Interviewer: What surface does the binder cover?

Designer: A mostly helical face of a Nif11 domain-containing protein from Methylococcaceae, where hydrophobic side chains lie among charged ones. All structures and binding effects here are computed, not measured.

Interviewer: The target is: MISSFREALEQARAALPDSSFAKQEGIDPELIHRINAALGSTDTNDAQLKQLLIESRIALPTAWQNHGGCSEELLDTIDRAILK

The starting nanobody is: QVQLQESGGGLVQAGGSLRLSCTTSGFTSDLTLISWFRQAPGEEREFVGEINVKTGYTRYADSVKGRFTISRDNAKNTFYLQMNSLKTEDTAVYYCARLGTDLPYGFFPGGLNPWGQGTQVTVSS

Modelled complex:
Amino acid sequence: MISSFREALEQARAALPDSSFAKQEGIDPELIHRINAALGSTDTNDAQLKQLLIESRIALPTAWQNHGGCSEELLDTIDRAILK
Amino acid sequence: QVQLQESGGGLVQAGGSLRLSCTTSGFTSDLTLISWFRQAPGEEREFVGEINVKTGYTRYADSVKGRFTISRDNAKNTFYLQMNSLKTEDTAVYYCARLGTDLPYGFFPGGLNPWGQGTQVTVSS
Repeated sequence: MISSFREALEQARAALPDSSFAKQEGIDPELIHRINAALGSTDTNDAQLKQLLIESRIALPTAWQNHGGCSEELLDTIDRAILK
Repeated sequence: QVQLQESGGGLVQAGGSLRLSCTTSGFTSDLTLISWFRQAPGEEREFVGEINVKTGYTRYADSVKGRFTISRDNAKNTFYLQMNSLKTEDTAVYYCARLGTDLPYGFFPGGLNPWGQGTQVTVSS
């Protein structure tokens, strides 16, 4: 059973840069590593997924500042998942 | 527990300006968004804008772009919402909110965030 936090985090990850480009977009590369590790493990609990989702929500608008802005639909999806 | 206090609301004529303040009760982490929301009577709470504390990047609702600006006073842990070219539809109670990883997981249990009293902005024609 895939948690709603994991589903939202997967969507967030798809919209964040790869770690090799993260610093250029104003994103800590370590966040990207931690997301990849969490999504690649079945042992990651909902609290850890939610924390990474919150960090992703904070980072996403900055990551897209020079690319026309982050999708409002994605941000709404993440916000709904965090606020449940 | 971090707490937010809104102030600076009042009565203003259309076309006028106001600056709202959001004062935090303590140290604000770099991993934080500060957001402004508003709620008119009988309506749902509406996003107004947000600022990433670390990077300073701001994002605004379409209805306020070009008229409202968020900024911070680093020395006072205070965030501002500068509202220019006010319209009667801007009439609402304005709230600030914080999203950060330094909050206990229970601070937003089930998606609820305890809102403060807010600050009333009334724009007369």

Numbering runs sequentially along each chain, with no antibody scheme. What do the binder mutations Leu31Lys, Leu33Ile and Gly100Ala do?

Designer: In CDR1, Leu33 rests on target Ile58 and Leu31 grazes it; CDR3's Gly100 skims target Ile54 and Ile58. Predicted binding is reduced, so the start remains the incumbent. No reliable pose emerges to explain why.

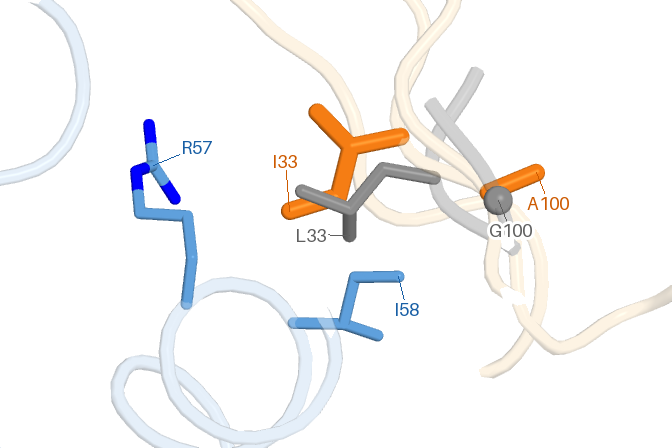
Leu33Ile and Gly100Ala near target Arg57 and Ile58, with old side chains gray, new ones orange and target residues blue. Each close-up shows one of several predicted models, with close polar atoms joined by dashes; the text goes by what most predictions agree on, which may be fewer bonds.

Interviewer: And Arg59Gln with Phe108Gln?

Designer: CDR2's Arg59 forms a salt bridge with target Glu72 and contacts Leu75, though near the target's positive Arg57. CDR3's Phe108 brushes target Lys50 and Leu83. This design scores far below the incumbent. Its placement is uncertain, but neutral glutamine would forfeit the salt bridge.

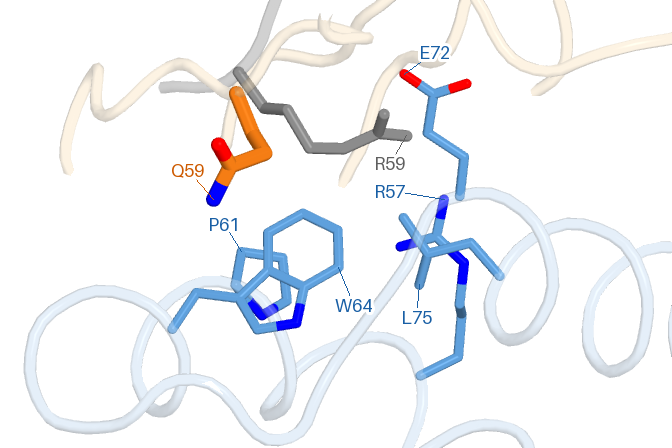
Arg59Gln beside target Arg57, Glu72 and Leu75.

Interviewer: What about Asn52Gln and Phe108Trp?

Designer: CDR2's Asn52 hydrogen-bonds to target Thr62 and the Ile58 backbone, while Phe108 is peripheral. Predicted binding is greatly reduced, with no dependable pose. The longer amide may misalign those bonds, or tryptophan may fit badly.

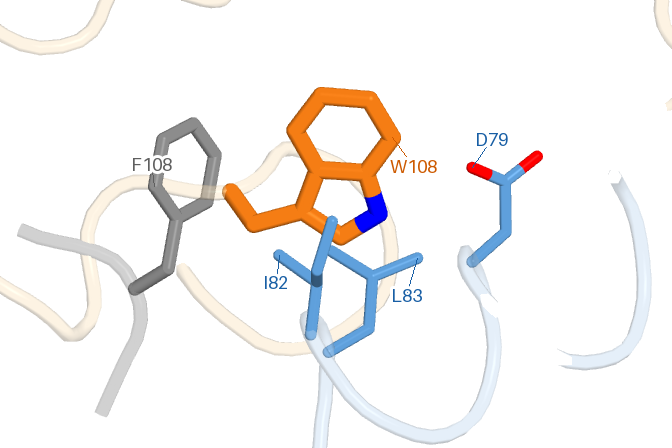
Phe108Trp overlaid on the incumbent's pose, near target Asp79, Ile82 and Leu83.

Interviewer: Leu31Asn, Phe107Tyr and Leu112Phe?

Designer: Leu31 grazes target Ile58. In CDR3, Phe107 has no steady partner and Leu112 just reaches target Leu83. The design scores above the incumbent and replaces it. Phe112 lies against target Asp79, Ile82 and Leu83, Asn31 meets Ile58, and Tyr107 stays unengaged. The pose shifts, losing the hydrogen bonds from binder Asn52 and Thr55. The ring's broader packing may compensate, though no mutation is isolated.

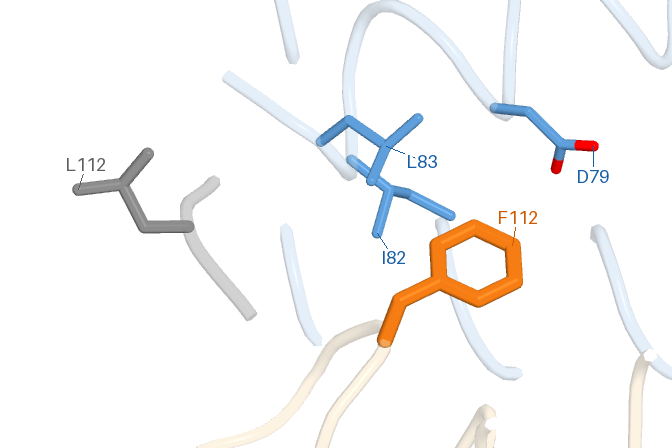
Leu112Phe by target Asp79, Ile82 and Leu83, with the old binder overlaid on the new pose.

Interviewer: How do Leu33Met, Arg59Asp and Gly110Tyr fare?

Designer: Leu33 contacts target Ile58, Arg59 pairs with Glu72, and CDR3's Gly110 hydrogen-bonds through its backbone to target Lys50. This is a far poorer predicted binder, without a clear pose. Glu72 could repel the new aspartate.

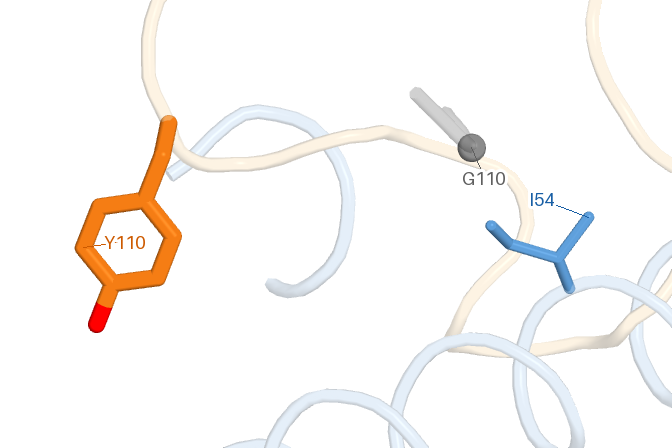
Gly110Tyr overlaid on the incumbent's pose, near target Ile54.

Interviewer: Gly100Tyr, Asp102Glu and Gly111Lys?

Designer: All sit in CDR3. Both glycines lightly touch the patch around target Ile54; Asp102 has no consistent contact. Predicted binding is sharply reduced. The pose is unresolved, but large side chains may lack room where glycine fits.

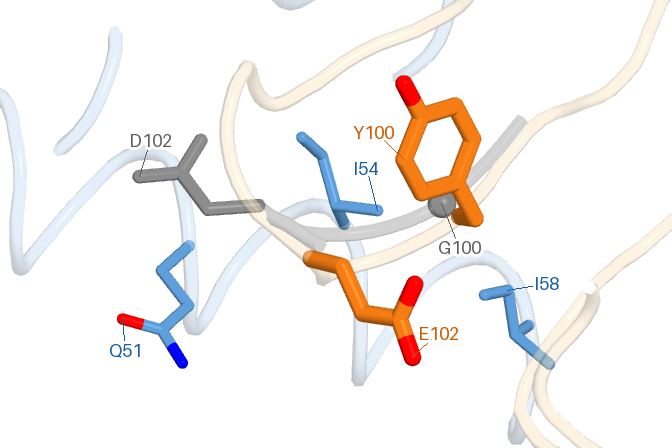
Gly100Tyr and Asp102Glu near target Gln51, Ile54 and Ile58.

Interviewer: And Thr55Tyr, Arg59Asn and Asp102Tyr?

Designer: CDR2's Thr55 now only brushes target Thr62, Arg59 pairs with Glu72, and Asp102 is unengaged. The design scores far below the incumbent and cannot be placed reliably. Losing the salt bridge is again a plausible cause.

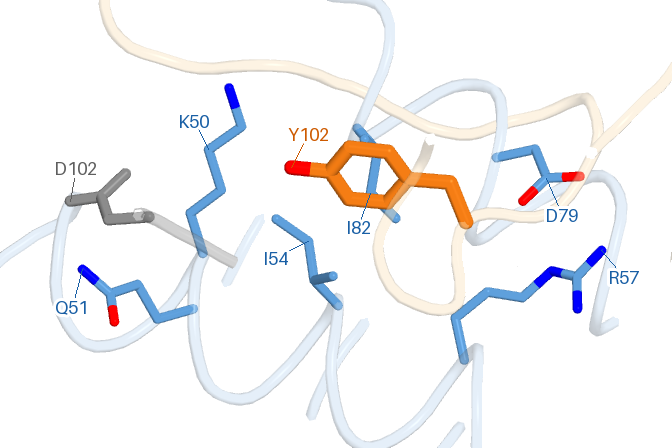
Asp102Tyr overlaid on the incumbent's pose, with target Lys50, Gln51 and Ile54.

Interviewer: What happens with Tyr57Val and Arg59Gly?

Designer: CDR2's Tyr57 lies against target Pro61 and Gln65, while Arg59 reaches Glu72 and Leu75. Predicted binding is heavily reduced. No convincing complex appears; shortening both side chains probably strips away much of this loop's contact.

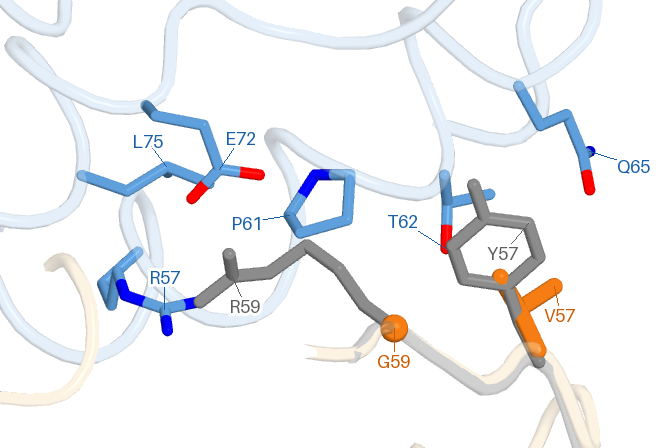
Tyr57Val and Arg59Gly overlaid on the incumbent's pose, near target Pro61, Gln65 and Glu72.

Interviewer: Leu33Gly with Tyr57Arg?

Designer: Leu33 covers target Ile58, and Tyr57 covers Pro61 and Gln65. The result is a much poorer predicted binder with an uncertain pose. Glycine offers no side chain, and arginine may poorly replace a flat ring against proline.

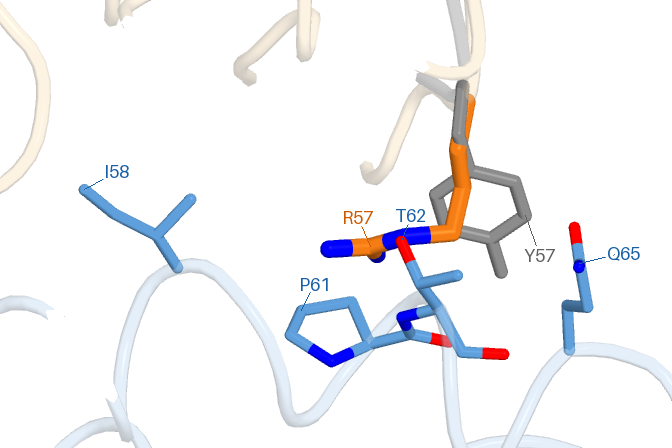
Tyr57Arg overlaid on the incumbent's pose, near target Pro61 and Gln65.

Interviewer: What about Leu33Ile and Phe112Tyr?

Designer: Leu33 meets target Ile58; Phe112 meets Asp79, Ile82 and Leu83. Predicted binding is improved, making this the incumbent. Both positions keep their contacts, Tyr112 adds a hydrogen bond to target Asp79, and binder Phe108 gains packing against target Gln48 and Gln51. The hydroxyl plausibly suits this acidic edge of a hydrophobic patch, although Ile33 may contribute.

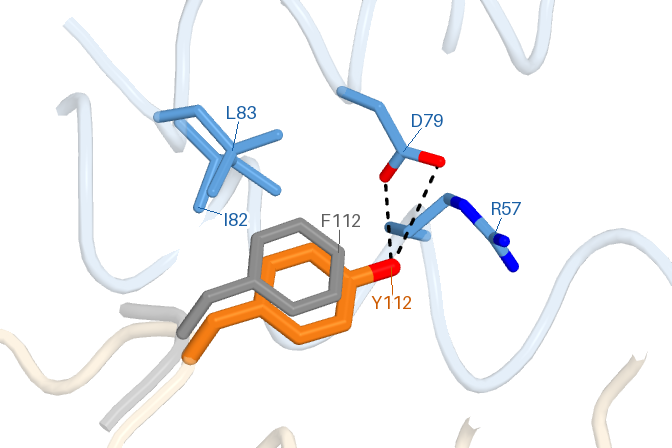
Phe112Tyr beside target Asp79, Ile82 and Leu83.

Interviewer: Gly100Ala, Gly111Lys and Tyr112Pro?

Designer: The glycines skim target Ile54, and Tyr112 bonds to Asp79. This scores far below the incumbent, with no trustworthy pose. Proline removes the aromatic ring and hydroxyl, and all three mutations could restrict the loop's shape.

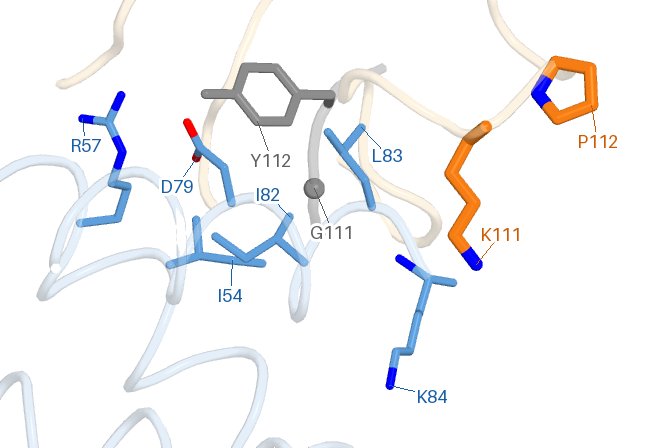
Tyr112Pro and Gly111Lys overlaid on the incumbent's pose, near target Ile54, Asp79 and Ile82.

Interviewer: And Ile33Ala with Tyr57Asn?

Designer: Ile33 sits against target Ile58, Tyr57 against Pro61 and Gln65. Predicted binding is greatly reduced. Ala33 only grazes Ile58, and Asn57 only brushes target Thr62 and Gln65. Binder Phe108 loses its packing while other CDR3 residues gain contacts. Those gains apparently cannot offset the smaller side chains.

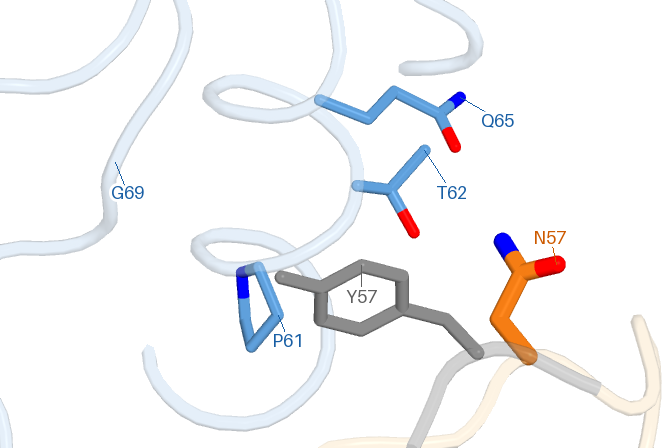
Tyr57Asn near target Pro61, Thr62 and Gln65.

Interviewer: How about Asn52Leu, Phe108Tyr and Pro109Tyr?

Designer: In this incumbent, Asn52 bonds to the target's Ile58 backbone. Phe108 and Pro109 share target Ala47 and Gln51, also touching Gln48 and Lys50 respectively. The design is a far poorer predicted binder. Leu52 meets target Pro61, and neither tyrosine holds a steady contact. Binder Gly110 regains its Lys50 bond, but the lost bond and packing probably matter more.

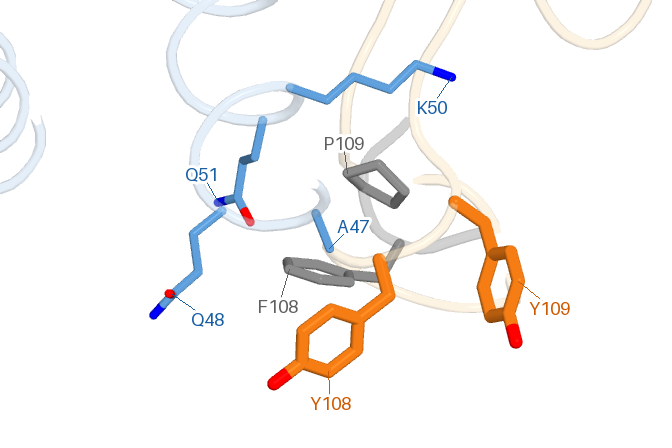
Phe108Tyr and Pro109Tyr near target Ala47, Gln48, Lys50 and Gln51.

Interviewer: Arg59Ser and Tyr112Asn?

Designer: The old residues engage target Glu72 and Asp79 respectively. Predicted binding is severely reduced, and the pose is unclear. These short polar replacements may not reach either carboxylate.

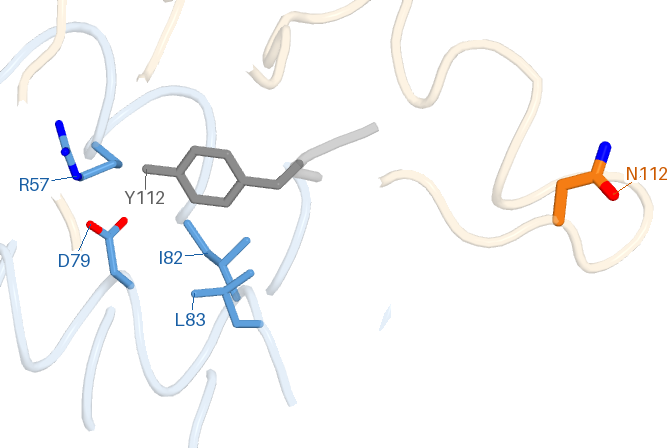
Tyr112Asn overlaid on the incumbent's pose, near target Asp79, Ile82 and Leu83.

Interviewer: What do Arg59Pro, Leu99Ile and Pro109Ala do?

Designer: CDR3's Leu99 nestles among target Ile54, Arg57, Ile58 and Ile82; Arg59 pairs with Glu72, and Pro109 touches Ala47, Lys50 and Gln51. The design scores far below the incumbent and lacks a reliable pose. Proline cannot keep the salt bridge, and isoleucine's earlier branching might disturb the central packing.

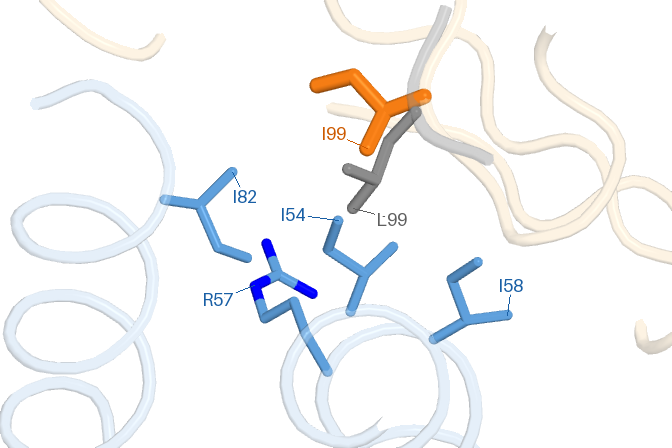
Leu99Ile overlaid on the incumbent's pose, among target Ile54, Arg57, Ile58 and Ile82.

Interviewer: Ile33Phe with Gly100Leu?

Designer: Ile33 rests on target Ile58, which Gly100 skims. This is a much poorer predicted binder. Its placement is uncertain, but two larger residues may overcrowd that spot.

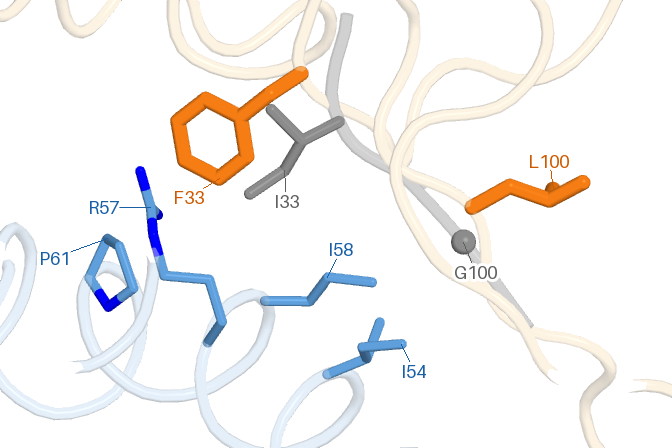
Ile33Phe and Gly100Leu near target Ile54, Ile58 and Pro61.

Interviewer: And Asn31Lys, Pro109Tyr and Tyr112Phe?

Designer: Asn31 now grazes target Ile58, Pro109 contacts Ala47, Lys50 and Gln51, and Tyr112 bonds to Asp79. Predicted binding is greatly reduced. Phe112 keeps its packing without that bond, Tyr109 misses Gln51, and binder Phe108 loses its packing, though Gly110 regains its Lys50 bond. The missing hydroxyl and a rearranged loop may share the blame.

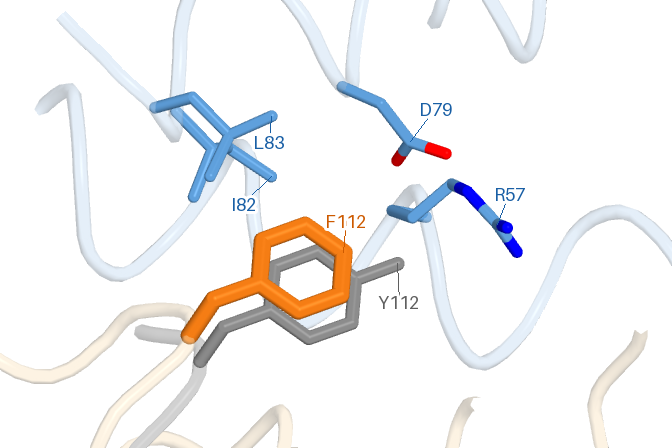
Tyr112Phe beside target Asp79, Ile82 and Leu83.

Interviewer: Which design is best overall?

Designer: The one carrying Leu31Asn, Leu33Ile, Phe107Tyr and Leu112Tyr. It scores far above the start, with a confidently predicted interface.

Its sequence is: QVQLQESGGGLVQAGGSLRLSCTTSGFTSDNTIISWFRQAPGEEREFVGEINVKTGYTRYADSVKGRFTISRDNAKNTFYLQMNSLKTEDTAVYYCARLGTDLPYGYFPGGYNPWGQGTQVTVSS

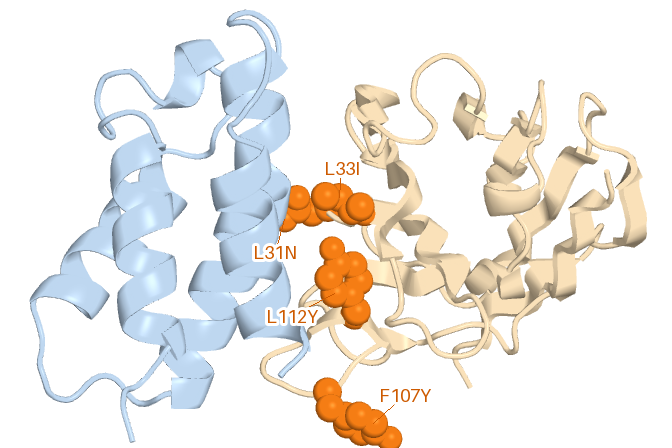
The final complex, with target pale blue, binder pale orange and side chains differing from the start as orange spheres.

Interviewer: What does this target want from a binder?

Designer: At the center, the predictions favor medium-sized hydrophobic residues: binder Ile33 against target Ile58, and Leu99 among Ile54, Ile58 and Ile82. Around them they favor rings, with binder Tyr57 on target Pro61, Phe108 and Pro109 by target Ala47 and Gln51, and Tyr112 both packing and bonding to target Asp79. Binder Glu50 and Arg59 supply opposite charges for target Arg57 and Glu72, and binder Asn52 offers an amide to the Ile58 backbone.

The predictions disfavor designs that replace binder Arg59, Tyr57 or Pro109, enlarge Gly100 or Gly111, markedly resize position 33, or swap Tyr112 for something smaller. Because the mutations always come in groups, each single-position preference remains an inference.